Swapping side chains on a nanobody against a Lactococcus EIIB protein

The target is the PTS system transporter EIIB component from Lactococcus, or possibly one domain of it.

Target sequence: MLQIGLFCTTSLSGTILIGLLKEKIKDFEKEIKVMSFPLSEVLMVGKDCDCILLSPQARFNYQKIKKEFSDEKLIMIPAEDFVSDDVSRIAEAIKAKLK

Starting nanobody, numbered sequentially along the chain: QVQLQESGGGLVQPGGSLRLSCAASGTTVGENFMGWYRQAPGKERELVASIFHNGRIAYAESVEGRFTISRDNVKNTLYLQMNSLKPEDTAMYYCRDAYTNSWGQGTQVTVSS

Computed backbone of the complex, before any changes:
């Protein structure tokens, strides 16, 4: 079972994105759990995630976050994808990281 | 439907101990990220302890060495043992299941002489 953490500043947008992502990745060969957390928790919680999704607001903290985690785990979500009802690009990025 | 019910809060003197419990239904504690959060008056809610499905545990620096998170997968219950309590630990404590994004109602912990 693989753990994906979405770290964002707003819980409502994160909830919608989580629901869309779950549908797009349900066919992956391993069970994936997608969860959301406040961005402030990334350094504590991200250690136990297989993939770390960062909302666009994380760009202000990205260099600090990158020091703690390898690029292999990190996906910075572009603003246009974060607010889109089409999460295909995010889902493909996730699948690429989990191969 | 997911329900999380916290208990075990109360009034305790500095240096004292409390054990919080979070009984879960509609979700499986042992299969999810489970966390204890706290919110002091006028402050934002903060994660103080977490346990992943694989048993990995993390603590906030402010409680490390004093608090212990654990779970009983048979009883489907999450625990927080709080030792060496300080006035700064005074807060409403919440149990959270991050997989379902579910929260309990909270249990009050007050540390005062």
């Amino acid at each position: 079972m693989l753990q994906i953490g979405l770290f964002c500043t707003t819980s409502l947008s994160g909830t919608i994105l989580i629901g869309l992502l779950k549908e797009k990745i349900k066919d992956f060969e391993k069970e994936i759990k997608v969860m959301s957390f406040p961005l402030s928790e990334v350094l504590m919680v991200g250690k136990d995630c297989d993939c770390i999704l960062l909302s666009p607001q994380a760009r202000f903290n990205y260099q600090k976050i990158k020091k703690e985690f390898s690029d292999e785990k990190l996906i910075m979500i572009p603003a246009e994808d974060f607010v889109s009802d089409d999460v295909s690009r995010i889902a493909e990025a996730i699948k690429a990281k989990l191969k | 439907q997911v329900q999380l019910q916290e208990s075990g809060g109360g009034l305790v003197q500095p240096g004292g101990s409390l054990r919080l419990s979070c009984a879960a239904s509609g979700t499986t504690v042992g299969e999810n990220f489970m966390g204890w959060y706290r919110q002091a008056p006028g402050k934002e809610r903060e994660l103080v302890a977490s346990i992943f499905h694989n048993g990995r545990i993390a603590y906030a620096e402010s409680v490390e060495g004093r608090f212990t998170i654990s779970r009983d997968n048979v009883k489907n219950t999450l625990y927080l043992q709080m030792n060496s309590l300080k006035p700064e630990d005074t807060a409403m404590y919440y149990c959270r299941d991050a997989y379902t994004n579910s929260w309990g109602q909270g249990t009050q912990v007050t540390v005062s002489s």

All structures here are computed, and each change in binding is a model's prediction for that variant's interface, not a measurement.

1. With Y59V, in the nanobody's CDR2, predicted binding is essentially unchanged. Tyr59 only grazes the target's Met44, and the smaller, branched valine does the same. The aromatic ring appears to contribute little directly to the interface. The starting design remains the parent sequence.

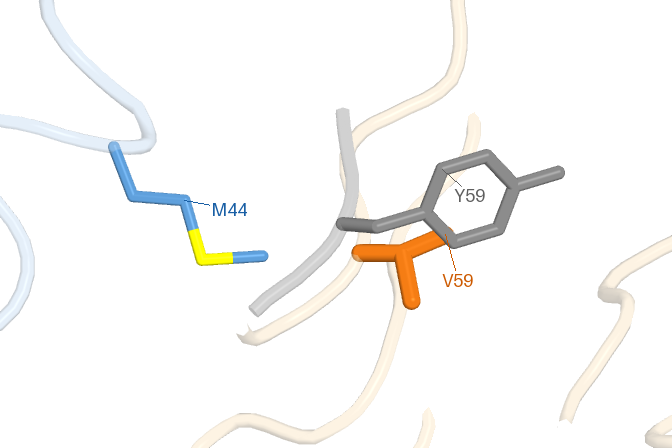
Y59V beside the target's Met44, with the old side chain in gray, the new one in orange and target residues in blue. Each close-up shows one of several predicted models, with close polar atoms joined by dashes; some don't hold up in repeat predictions, and the text doesn't count them.

2. F33L+Y99K reduces predicted binding. In the parent sequence, Phe33 of CDR1 rests on the target's Met35, Phe37 and Val45, a hydrophobic patch, while Tyr99 of CDR3 lies against its Lys33 and Met35. The variant has no reliable docked position. Leucine keeps the greasy character of the first site, whereas lysine at the second may bring a positive charge near the target's Lys33, but this design cannot separate the two swaps.

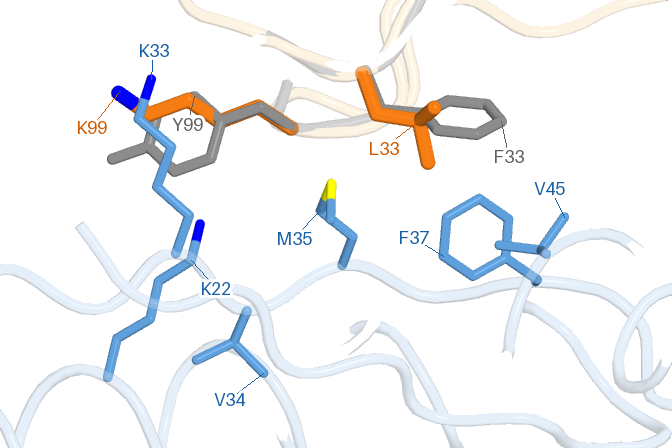
F33L+Y99K laid onto the earlier design's pose, with target residues including Lys33, Met35, Phe37 and Val45.

3. Predicted binding is reduced by E31T+Y59W. The nanobody's Glu31, in CDR1, has a backbone-mediated hydrogen bond with the target's Lys33, and Tyr59 brushes the target's Met44. After the swaps, the model cannot place the nanobody with confidence. Removing a negative charge near a lysine could matter, as could adding a bulky tryptophan, but the contacts do not settle it.

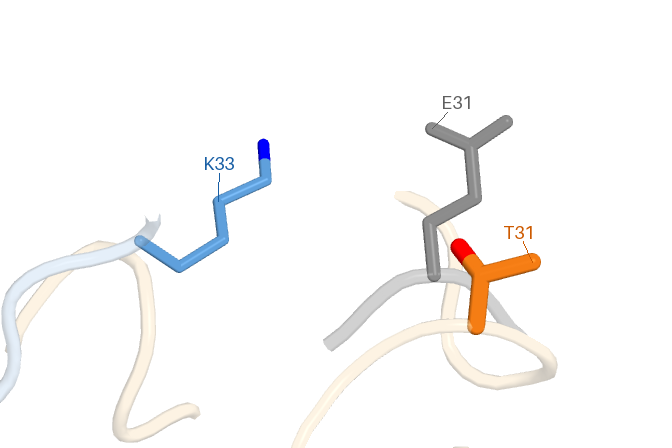
E31T with the target's Lys33.

4. Next comes F33S+R96T, and predicted binding is reduced. Serine removes the ring that covers the target's Met35, Phe37 and Val45. In CDR3, threonine replaces the long arginine that hydrogen-bonds to the backbone of the target's Ser36. No dependable pose emerges. Both new side chains may be too short to do the old jobs, though either loss could account for the result.

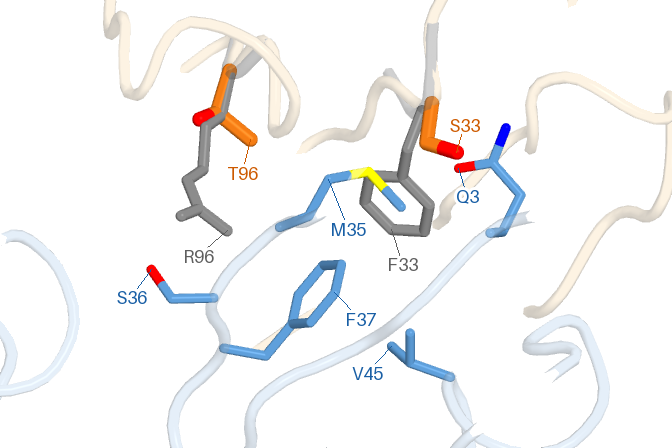
F33S+R96T laid onto the earlier design's pose, with target residues including Met35, Ser36, Phe37 and Val45.

5. A58Y+Y99W leaves predicted binding reduced. The nanobody's Ala58, in CDR2, sits against the target's Met44, and Tyr99 against the target's Lys33 and Met35. Both swaps enlarge a side chain that already touches the target, and the resulting complex is too uncertain to read contacts from. Crowding is plausible at either site.

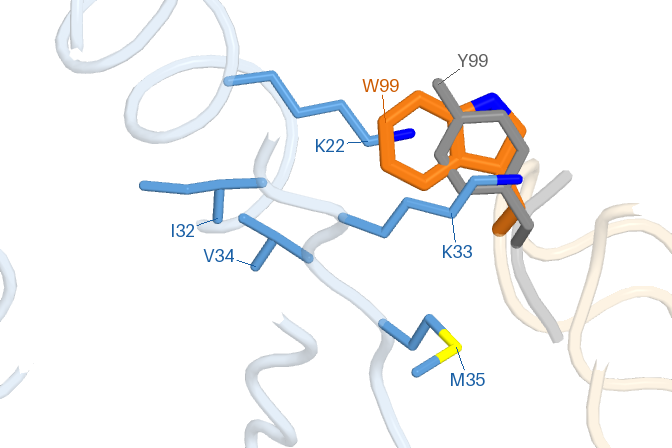
The Y99W swap, with target residues including Lys33, Val34 and Met35.

6. For A58Y+Y59V, predicted binding is reduced. Again there is no trustworthy pose, but here the swaps can be partly untangled. Y59V alone makes no real difference in design 1, which points to A58Y. Alanine's methyl group already reaches the target's Met44, so a tyrosine ring probably has too little room. The same swap could explain design 5.

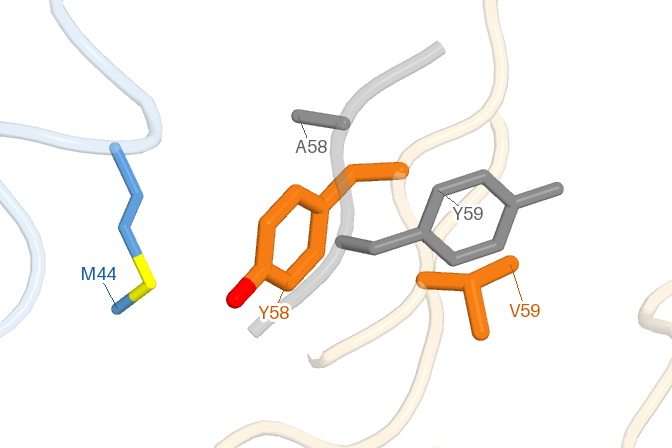
A58Y+Y59V next to the target's Met44.

7. F33L+F52G greatly improves predicted binding. Leu33 keeps the old phenylalanine's contacts with the target's Met35, Phe37 and Val45, and also reaches its Asp48. In CDR2, Phe52 lies against the target's Gln3, Val45 and Asp48, whereas Gly52 only skims Asp48. Meanwhile, the nanobody's Arg56, already salt-bridged to that aspartate, gains a hydrogen bond to the target's Met44 backbone and settles against its Lys47. Removing bulk may let CDR2 sit more snugly on this helix, although neither swap is isolated. Both carry forward in the new parent sequence.

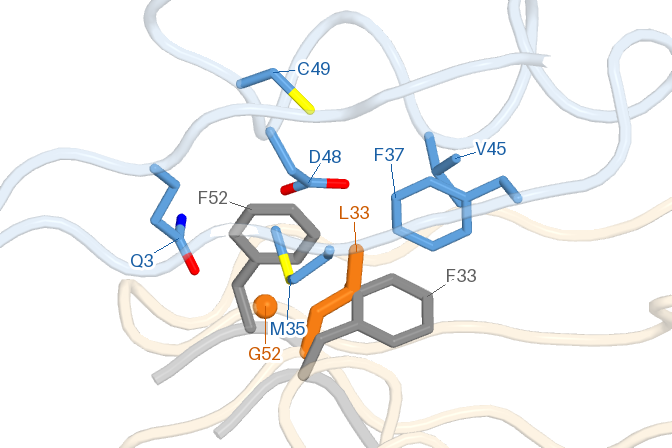
F33L+F52G, with target residues including Gln3, Met35, Phe37, Val45 and Asp48.

8. Predicted binding is improved with N54G. Neither asparagine nor glycine at this CDR2 position makes lasting contact with the target, so the effect looks indirect. The nanobody's Tyr99 now leans on the target's Met1 and Gln3 and hydrogen-bonds to Gln3. In exchange, the nanobody's Asn32 loses its hydrogen bond to the target's Lys33, and its His53 loses one to Gln3. Glycine allows backbone angles that other residues find costly, which may ease the loop into a better fit. N54G joins the parent sequence.

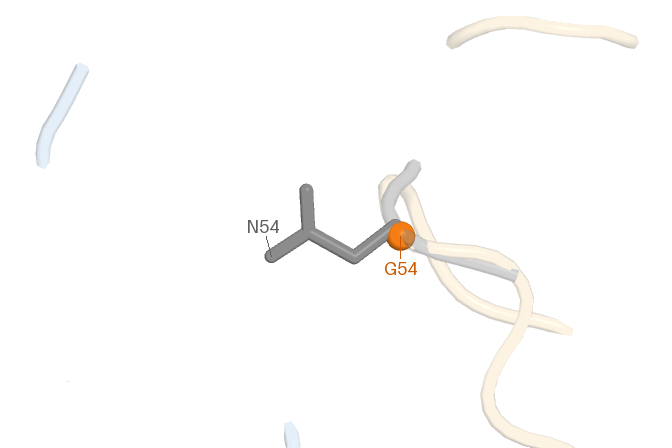
N54G, with no target residue close enough to be drawn.

9. With Y59L+R96H, predicted binding is sharply reduced. Leu59 just brushes the target's Met44, as the tyrosine does. The clearer change is in CDR3, where Arg96 hydrogen-bonds to the backbone of the target's Ser36 but His96 finds no steady partner. Histidine is shorter, less flexible and usually uncharged, so it probably cannot span the gap. That makes R96H the likelier cause, though Y59L may contribute.

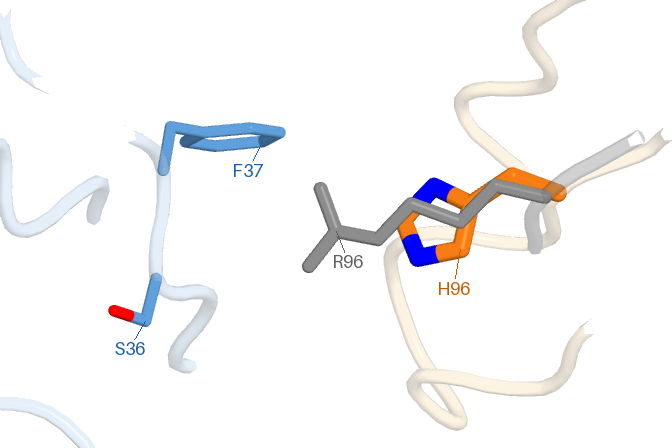
The R96H swap near the target's Ser36 and Phe37.

10. Y59N on its own reduces predicted binding. Asn59 has the same glancing contact with the target's Met44 as Tyr59, and the nanobody's Leu33 even regains a contact with the target's Val45 that had lapsed in the parent sequence. The contacts do not explain this result. Since valine is tolerated in the starting design, the position may prefer a less polar residue for reasons within the nanobody itself.

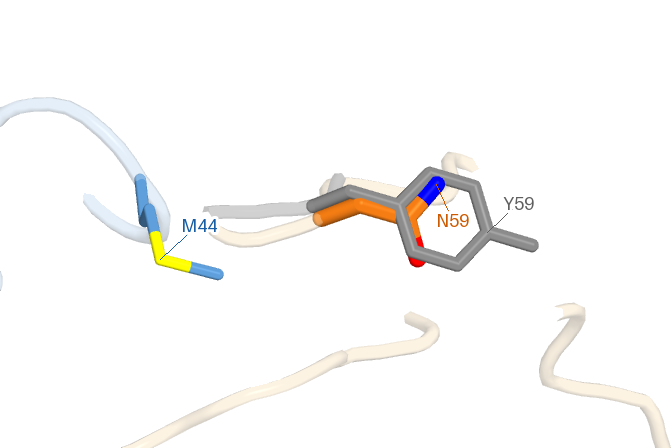
Y59N beside the target's Met44.

11. G52N+A98M brings a large reduction in predicted binding. In the parent sequence, Gly52 lies just within reach of the target's Asp48, and Ala98 of CDR3 nestles against the target's Met35 and Phe37. The model finds no convincing arrangement for the variant. Methionine suits a hydrophobic patch chemically but may be too long for this spot, while asparagine fills the space that glycine leaves open. Either could be responsible.

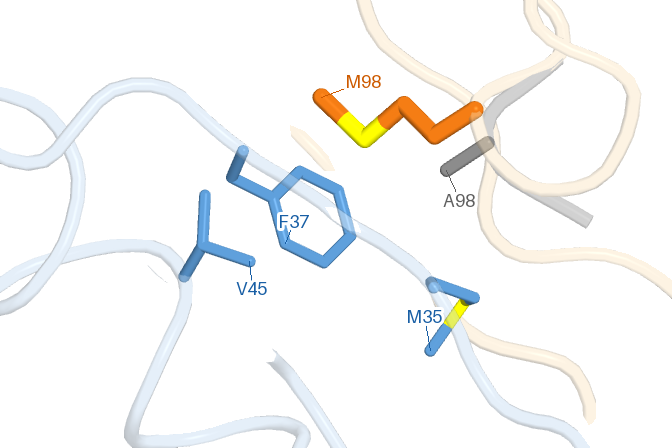
The A98M swap, with the target's Met35, Phe37 and Val45.

12. Under L33N, predicted binding is reduced. Leu33 rests on the target's Met35 and Asp48. Asn33 keeps the Met35 contact and forms hydrogen bonds with the target's Gln3 and Asp48. CDR3 changes too: Arg96 and Ala98 make new hydrogen bonds with the target's Ser36, and Tyr99 makes one with its Lys22 while no longer leaning on Met1 and Gln3. Extra hydrogen bonds need not be a gain, because polar groups give up water to form them. Here they seem a poor trade for leucine's hydrophobic cover and the lost tyrosine packing.

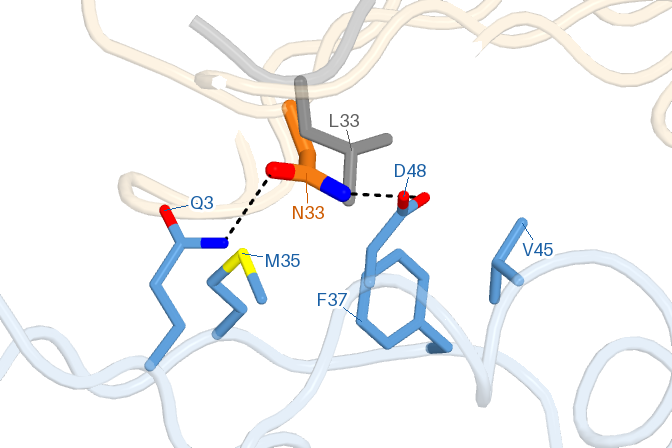
L33N with the target's Gln3, Met35, Phe37, Val45 and Asp48.

13. Predicted binding is greatly reduced by R56N. The nanobody's Arg56 forms a salt bridge with the target's Asp48, hydrogen-bonds to its Met44 backbone and lies along its Lys47, despite their like charges. Asn56 manages only a hydrogen bond to Asp48. The short, neutral amide apparently cannot replace arginine's combination of reach and charge, and relieving the repulsion from the lysine does not make up for it.

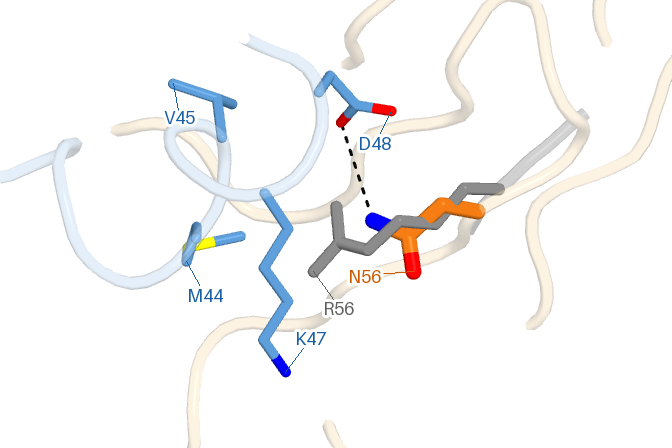
R56N with the target's Met44, Val45, Lys47 and Asp48.

14. A98Y reduces predicted binding by a wide margin. Ala98 touches both Met35 and Phe37 of the target, but the much larger tyrosine touches only Phe37. The disruption spreads across the nanobody: Leu33 leaves the target's Met35, and Arg56 and Arg96 lose their hydrogen bonds to the target's backbone at Met44 and Ser36, respectively. A new backbone-mediated bond between the nanobody's His53 and the target's Asp48 does not compensate. The ring probably wedges the surfaces apart, which also fits the methionine in design 11.

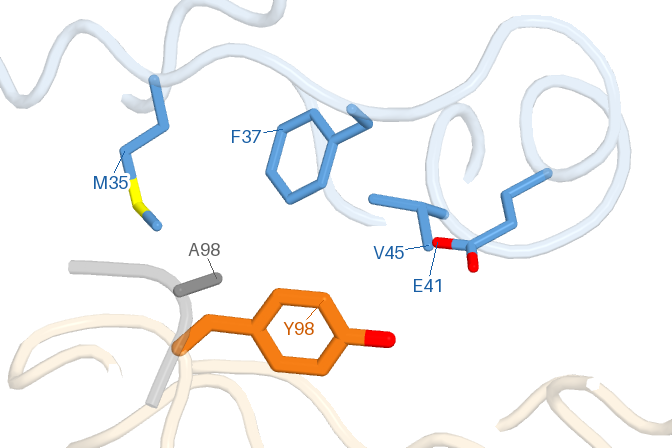
A98Y with the target's Met35, Phe37, Glu41 and Val45.

15. With G52R, predicted binding is much reduced. Gly52 sits at the very edge of contact with the target's Asp48, so an arginine might seem well placed for a salt bridge, yet no credible pose results. The nanobody's Arg56 already pairs with that aspartate, and another long, positive side chain may crowd or repel it. Phenylalanine does dock here in the starting design, so size may be only part of the problem.

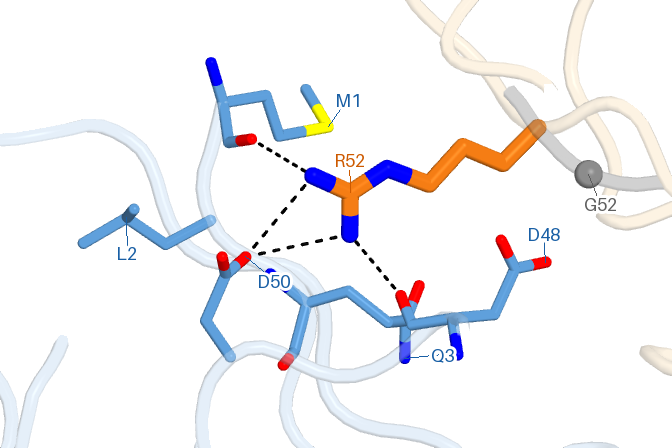
G52R, with target residues including Met1, Gln3, Asp48 and Asp50.

16. L33S strongly reduces predicted binding. Leucine's contacts with the target's Met35 and Asp48 give way to a complex the model cannot resolve with confidence. Serine is both small and polar, so it would likely leave the hydrophobic patch uncovered. Asparagine, which is closer to leucine in size, costs less in design 12, suggesting that both volume and greasiness matter here.

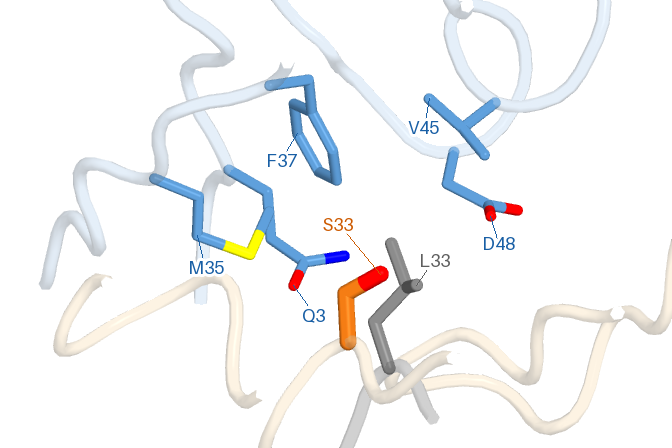
L33S with the target's Gln3, Met35, Phe37, Val45 and Asp48.

The best design overall is design 8, which carries F33L+F52G+N54G. Its predicted binding is greatly improved over the start, and its interface is modelled with confidence.

Final sequence: QVQLQESGGGLVQPGGSLRLSCAASGTTVGENLMGWYRQAPGKERELVASIGHGGRIAYAESVEGRFTISRDNVKNTLYLQMNSLKPEDTAMYYCRDAYTNSWGQGTQVTVSS

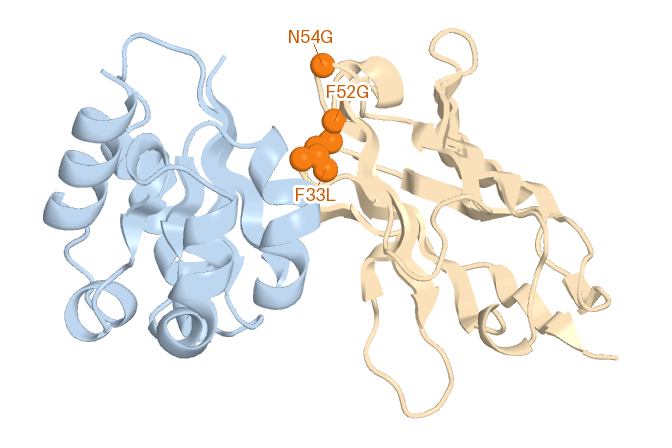
The whole final complex, with the target in pale blue, the nanobody in pale orange and the side chains that differ from the start as orange spheres.

For this target, the predictions favor a close hydrophobic fit around its Met35, Phe37 and Met44. On the nanobody, that means a nonpolar residue such as leucine at position 33 and small alanines at 58 and 98. Polar anchors surround these contacts: Arg56 reaches the target's Asp48 and Met44 backbone, Arg96 reaches its Ser36 backbone, and Tyr99 combines packing with a hydrogen bond to its Gln3. The nanobody's framework residues Tyr37 and Leu47 meet the target's Glu41, with Leu47 also touching Met44, and its His53 rests on the target's Met1, though these positions go untested.

The predictions also favor glycine at nanobody position 54 and, alongside Leu33, at 52. They disfavor polar residues at 33, bulk at 98 and probably 58, arginine at 52, asparagine at 59, and shorter replacements for Arg56 and probably Arg96. In these models, leaving room for the existing anchors pays better than adding larger side chains.